# Fitting a nanobody to elongation factor Tu

The site on this target, elongation factor Tu from Alphaproteobacteria (possibly a single domain), posed a problem of mixed chemistry. Its loops carried charges of both signs beside asparagines and a valine, while its strands offered leucine, cysteine and glutamine. A binder had to cover nonpolar groups without stranding polar ones.

Target sequence: MSRWEAIVTSQPPITQQVTFIYTRDLATASAFLRDKVGLQLALNQNDLCHIYTVAPNAFLGVCVNREPPAEPGVTYSFVTPDVDSMYETLKARGVEFEAPPTLSERFNVYSCFFRGIESYRFEIQAFRNADWPAPLTAS

Starting nanobody, numbered sequentially: QVQLQESGGGLVQPGGSLRLSCAASGSISRFFLLGWYRQAPGKQRELVAAIYRSGRTNYADSVKGRFTISRDNAKNTVYLQMNSLKPEDTAVYYCTALYEGYLPLYWGQGTQVTVSS

Predicted complex (target, then binder):
Amino acid sequence: MSRWEAIVTSQPPITQQVTFIYTRDLATASAFLRDKVGLQLALNQNDLCHIYTVAPNAFLGVCVNREPPAEPGVTYSFVTPDVDSMYETLKARGVEFEAPPTLSERFNVYSCFFRGIESYRFEIQAFRNADWPAPLTAS
Amino acid sequence: QVQLQESGGGLVQPGGSLRLSCAASGSISRFFLLGWYRQAPGKQRELVAAIYRSGRTNYADSVKGRFTISRDNAKNTVYLQMNSLKPEDTAVYYCTALYEGYLPLYWGQGTQVTVSS
């Protein structure tokens, strides 16, 4: 089989992922991600959306172009190898966590949760399952 | 396609007032957000004021308490009342409009506001 036939029949790759959340106060929400969570701004779209880098090829945008939902139904999870250090760092910056990190034996994860933008819930977690893929770092 | 046209700009002394108007070629009631941006020479364009379909308003910190955005749906017109003007308010002011869930803005051509003694 030649490479050109494989290329012609294969679906184009997804190379990046962006999640958008919505706020009534972009300046405050953006400052929370930058100053409290410690993310770096990747793109400012006319002060309607501020898009932050979470990890290689993974982004979180906070925008004003929709009303934020009262019950978003999602949790935005940040995966890190050192949940305790991340928790202590963010707590020292003023992030209010629901509780200290705990082990979920049912799901085999070590995690903690916080809020700070509208009704969205965020998570700092580490997967403990050996089958969880290694992160793609500094490619 | 909606067209936006600003008017009301001009030269004014510090401490003075101006009222900008933005006439739309069609109904403004369908837009999720109507707004005013400004751009001073050599600076990035910044959002100054926004009014949402709900009637909620939002302002840049630099203009809070001095500027008021409003709209008249019957006249398809958006206003920016600018009081206590400062030299730092000197810029081209653009009227903008946004449909819910869209990122691209509709833009007017701009009107110059100059605040100098």

All structures and outcomes here were computed, and none was measured. Each step modified the baseline, meaning the best design so far.

## Step 1: leucine 33 to arginine

This CDR1 substitution likely made a better binder and entered the baseline. Both side chains only grazed the target's Leu48 and Val64, so the contacts did not explain the gain.

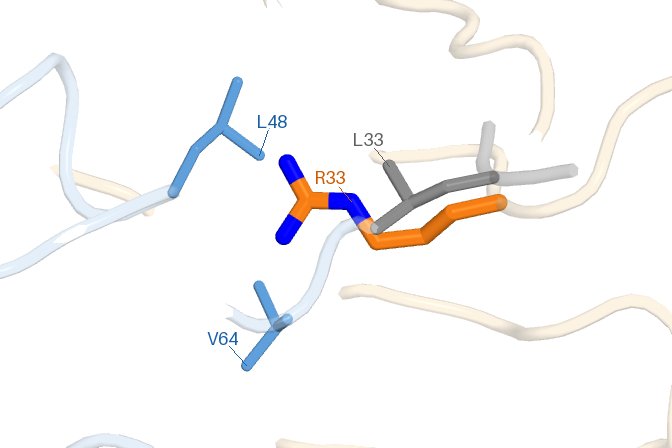
Leucine 33 to arginine near target Leu48 and Val64, with the old side chain gray, the new orange and target residues blue. Throughout, dashed lines are the polar contacts of just the one model drawn; the text follows the consensus of the predictions, so the two can differ.

## Step 2: tyrosine 52 to phenylalanine

This CDR2 variant's predicted affinity decreased. Tyr52 had only brushed the target's Val64, yet removing its hydroxyl left no reliable binding pose, for reasons that were unclear.

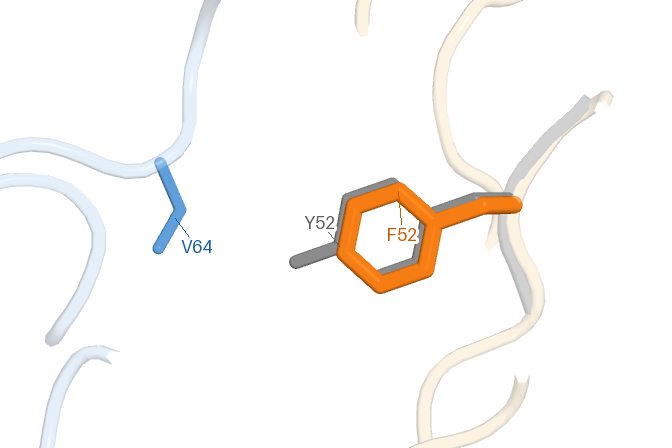
Tyrosine 52 to phenylalanine near target Val64.

## Step 3: phenylalanine 32 to serine

What this CDR1 substitution did was sharply reduce predicted binding. Phe32 had rested against the target's Asn65, Arg66 and Glu67, and the variant could not be placed confidently. This baseline apparently depended on the ring's broad surface.

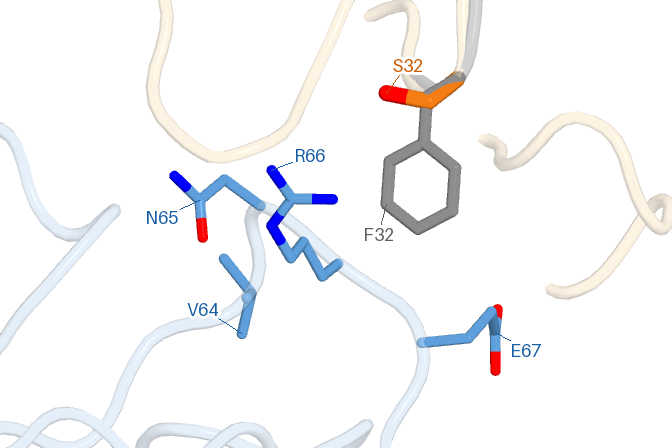
Phenylalanine 32 to serine, overlaid on the earlier pose, with target Val64 through Glu67.

## Step 4: glutamate 100 to glutamine, leucines 103 and 105 to isoleucine

These CDR3 substitutions likely made a far poorer binder. Glu100 had lain against the target's Arg66 and Leu105 against its Leu48, while Leu103 skimmed the strands. No dependable pose remained, and the lost charge could not be separated from the altered branching.

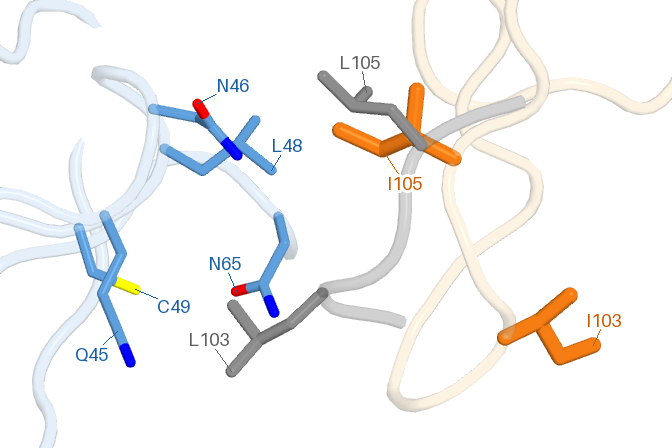
Leucines 103 and 105 to isoleucine, overlaid on the earlier pose, with target Gln45, Asn46, Leu48, Cys49 and Asn65.

## Step 5: tyrosine 102 to arginine

Predicted affinity was maintained, and the baseline kept tyrosine. Both residues hydrogen-bonded to the target's Asn65 through their own backbone, which probably explained why this CDR3 position tolerated the exchange.

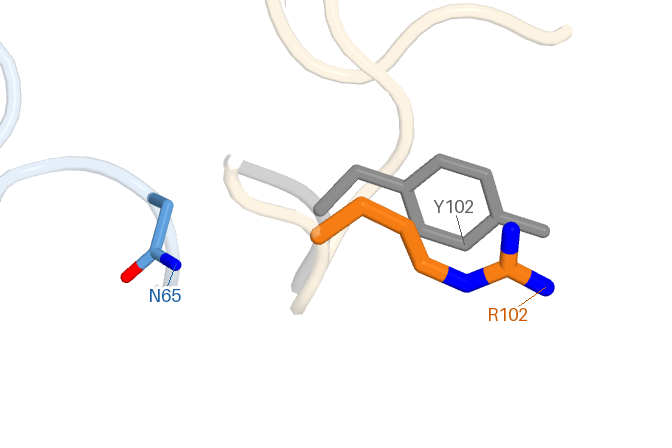
Tyrosine 102 to arginine beside target Asn65.

## Step 6: arginine 33 to glutamine, arginine 56 to tyrosine, tyrosine 102 to arginine

Together these greatly reduced predicted binding, leaving the pose uncertain. Arg56, in CDR2, had formed a salt bridge with the target's Glu67 and a hydrogen bond to its Arg24 backbone. Since Arg102 alone had been tolerated, suspicion fell on the other two substitutions or the combination.

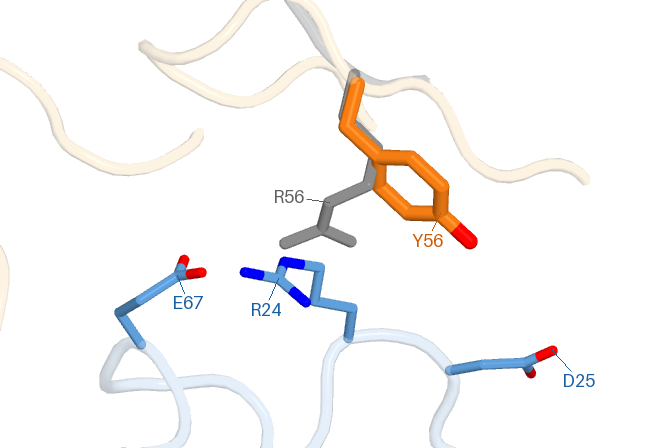
Arginine 56 to tyrosine with target Arg24, Asp25 and Glu67.

## Step 7: arginine 33 to leucine, arginine 56 to glutamine, leucine 98 to valine

This variant was likely a much poorer binder. It undid step 1, removed the charge at 56 and shortened a CDR3 side chain that had pressed on the target's Leu48 and Asn65. No convincing pose emerged, and no single substitution could be blamed.

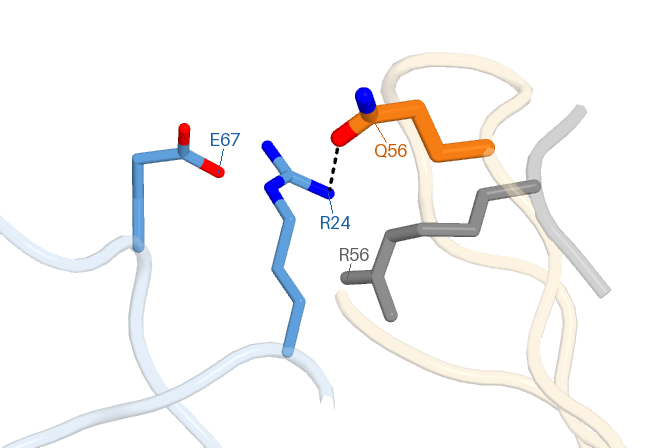
Arginine 56 to glutamine with target Arg24 and Glu67.

## Step 8: asparagine 58 to glutamate

This CDR2 variant's predicted affinity held steady, so the baseline stood. Asn58 had scarcely reached the target's Arg24, and glutamate made no lasting contact despite its complementary charge. The binder's Arg33 settled against target Leu48 without evident benefit.

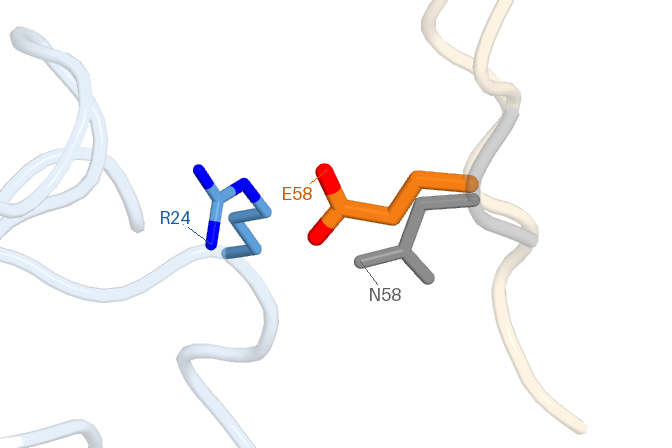
Asparagine 58 to glutamate near target Arg24.

## Step 9: phenylalanine 32 to lysine

What lysine did was cut predicted binding severely, with no trustworthy pose. Like serine, it presumably could not replace the flat ring against target residues 65 to 67 in this baseline.

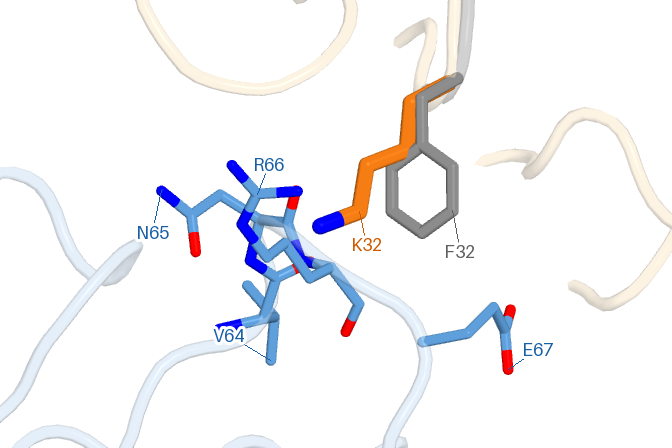
Phenylalanine 32 to lysine, overlaid on the earlier pose, with target Val64 through Glu67.

## Step 10: proline 104 to asparagine

This CDR3 substitution likely made a far better binder and was carried forward. Proline had made no stable contact, whereas asparagine hydrogen-bonded to the target's Asn46. The binder's Tyr52 now packed against target Arg24 and bonded to its backbone, and binder Asn58 met target Asp25. Binder Tyr37 and Arg56 lost their bonds to the backbones of target Asn46 and Arg24, respectively. Releasing proline's constraint may have let the whole interface resettle.

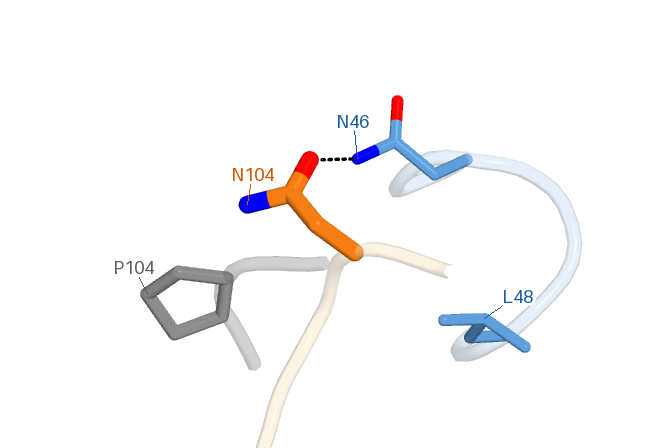
Proline 104 to asparagine with target Asn46 and Leu48.

## Step 11: glycine 101 to asparagine

Predicted affinity fell steeply. Gly101, in CDR3, had shared a backbone-to-backbone hydrogen bond with the target's Asn65, and the variant had no clear pose. This arrangement perhaps required glycine's small size or flexibility.

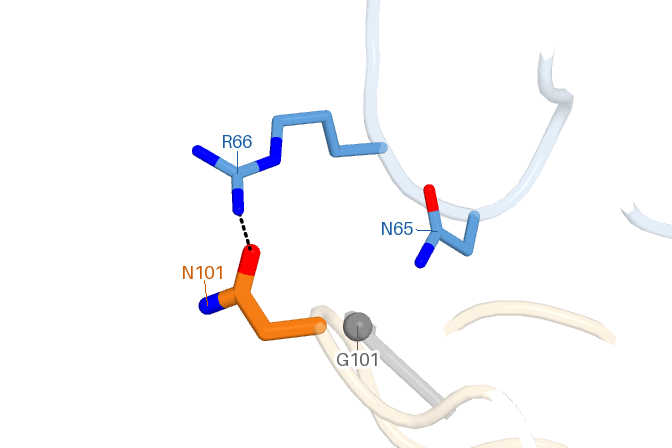
Glycine 101 to asparagine with target Asn65 and Arg66.

## Step 12: leucine 98 to lysine

This substitution greatly weakened predicted binding and gave no reliable pose. Leu98 had nestled against the target's Leu48 and Asn65, where partly burying a charge was probably costly.

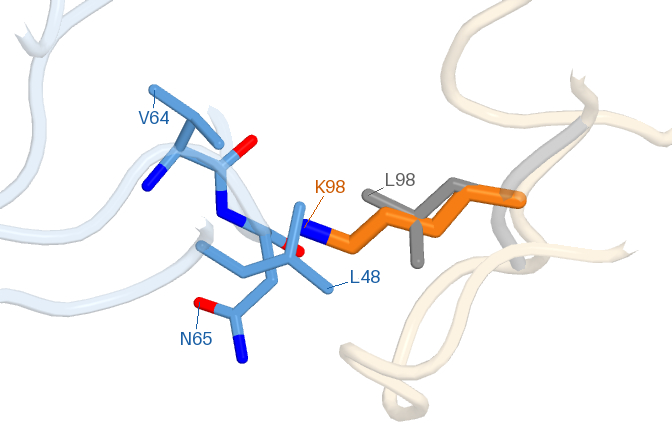
Leucine 98 to lysine, overlaid on the earlier pose, with target Leu48, Val64 and Asn65.

## Step 13: arginine 56 to alanine

This variant was likely a better binder and became the baseline. Arg56, by now without its salt bridge, had pressed its positive charge close to the target's Arg24. Alanine only grazed that residue, plausibly relieving repulsion. The binder's Arg33 gained packing against target Val64, while its Asn58 lost a bond to the target's Arg24 backbone.

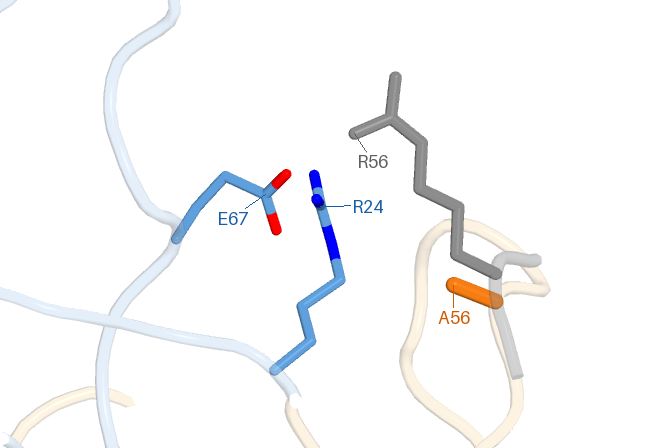
Arginine 56 to alanine with target Arg24 and Glu67.

## Step 14: phenylalanine 32 to serine, tyrosine 52 to phenylalanine, alanine 56 to arginine

Predicted affinity dropped sharply, and the pose became uncertain. The variant gave up the Phe32 ring and Tyr52's bond to the target's Arg24 backbone, while restoring the charge at 56. Any of these could have contributed.

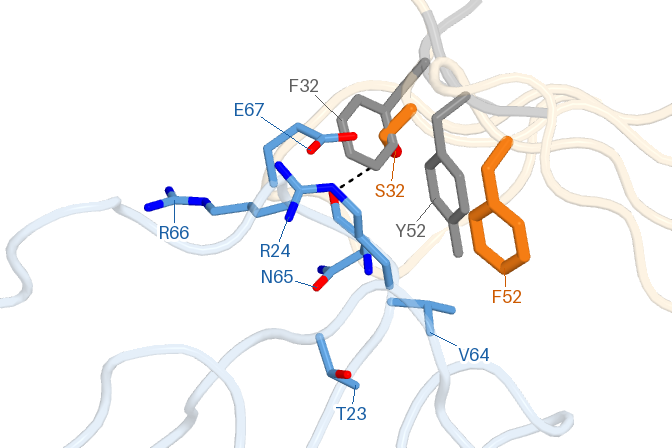
Tyrosine 52 to phenylalanine and phenylalanine 32 to serine, with target Thr23, Arg24 and Val64 through Glu67.

## Step 15: tyrosine 52 to phenylalanine

This time the substitution left predicted binding about as it was, and it was not kept. Phenylalanine lost the bond to the target's Arg24 backbone but packed against Arg24 and Val64, while the binder's Arg33 lost its packing on Val64. The contrast with step 2 suggested that the hydroxyl's value depended on its surroundings.

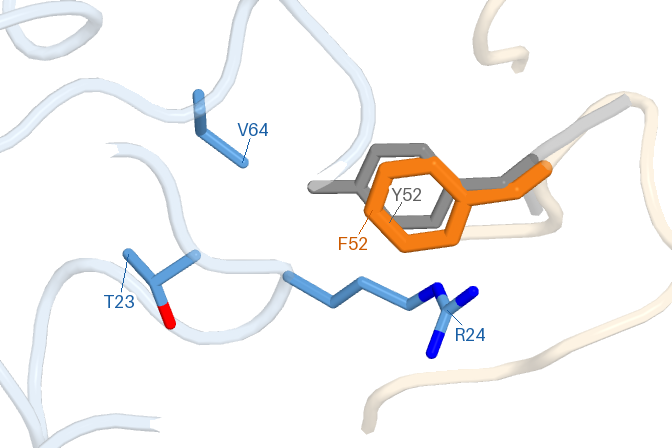
Tyrosine 52 to phenylalanine with target Thr23, Arg24 and Val64.

## Step 16: glutamate 100 to aspartate

This variant was likely a poorer binder. Glutamate had packed against the target's Arg66, whereas aspartate only brushed Asn65 and Arg66. The binder's Leu103 also lost its packing on target Cys49. With charge unchanged, reach seemed to matter.

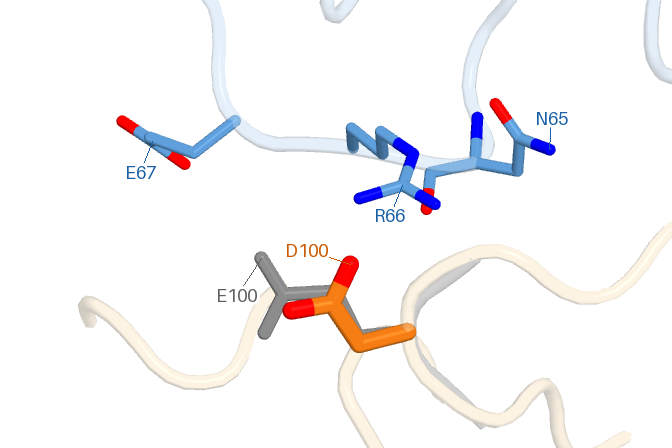
Glutamate 100 to aspartate with target Asn65, Arg66 and Glu67.

## Step 17: phenylalanine 32 to serine, tyrosine 52 to phenylalanine, glycine 101 to asparagine

Predicted affinity increased, and all three substitutions entered the baseline. Ser32 traded ring packing for a hydrogen bond to the target's Asn65 backbone. Phe52 gave up tyrosine's hydrogen bond but lay against target Arg24 and Glu67. Asn101 bonded to target Arg66, replacing glycine's bonds to Asn65.

Elsewhere, binder Ser54 gained hydrogen bonds to target Glu67, and binder Ala56 packed against target Arg24. The binder's Tyr102 lost its bond to target Asn65, and its Arg33 no longer packed on target Val64. None of these substitutions had helped alone in earlier baselines, so the gain probably reflected a joint rearrangement.

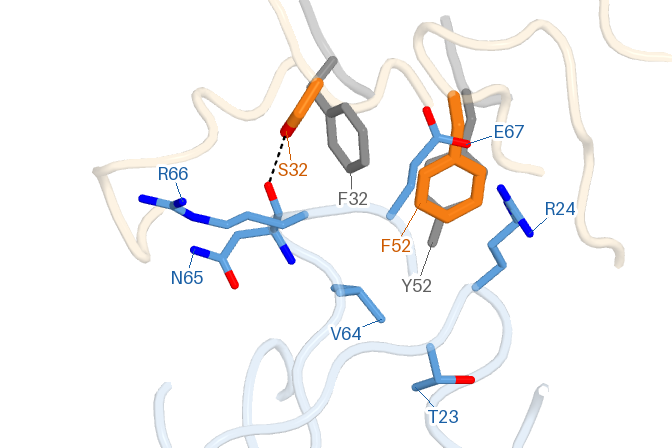
Tyrosine 52 to phenylalanine and phenylalanine 32 to serine, with target Thr23, Arg24 and Val64 through Glu67.

## Step 18: phenylalanine 52 to glutamine

What glutamine did was drastically reduce predicted binding, leaving no credible pose. A flexible amide presumably could not reproduce the ring's packing against the target's Arg24 and Glu67.

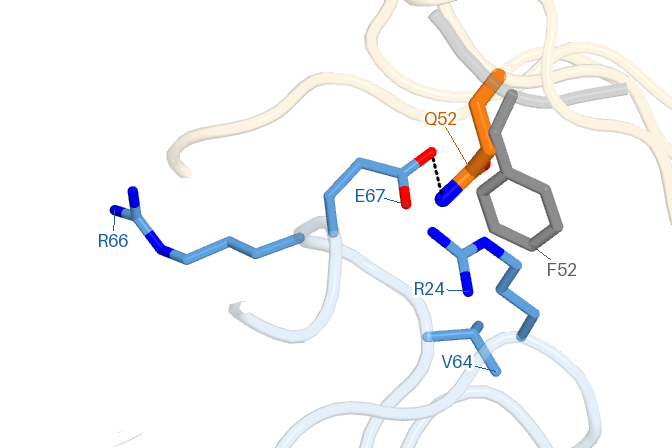
Phenylalanine 52 to glutamine with target Arg24, Val64, Arg66 and Glu67.

## What the predictions favored

The best design came from step 17 and carried Ser32, Arg33, Phe52, Ala56, Asn101 and Asn104. It had a confidently modelled interface and was predicted to bind far better than the starting nanobody.

Final sequence: QVQLQESGGGLVQPGGSLRLSCAASGSISRFSRLGWYRQAPGKQRELVAAIFRSGATNYADSVKGRFTISRDNAKNTVYLQMNSLKPEDTAVYYCTALYENYLNLYWGQGTQVTVSS

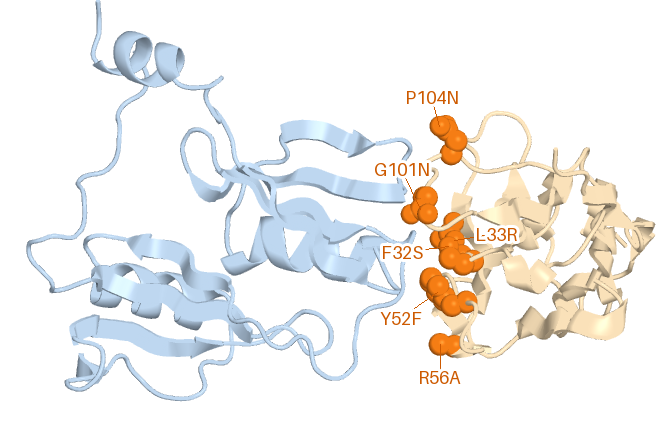
The final complex, with the target pale blue, the binder pale orange and side chains differing from the start as orange spheres.

The predictions favored an aromatic ring at binder position 52 and a small, uncharged residue at 56 against the target's Arg24, supported by binder Asn58. Leucines 98, 103 and 105 covered the target's strands around Leu48 and Cys49. The target's Asn65 to Glu67 loop took hydrogen bonds from binder Ser32, Ser54, Asn101 and the Glu100 backbone. Arginine at 33 and asparagine at 104 were also favored, although neither was a main contact in the final model.

The substitutions to avoid, by these predictions, were lysine at 32 or 98, glutamine at 52, aspartate at 100 and arginine at 56 once it merely faced the target's Arg24. Serine at 32 and asparagine at 101 were disfavored singly, and were favored only together, alongside Phe52 and Ala56.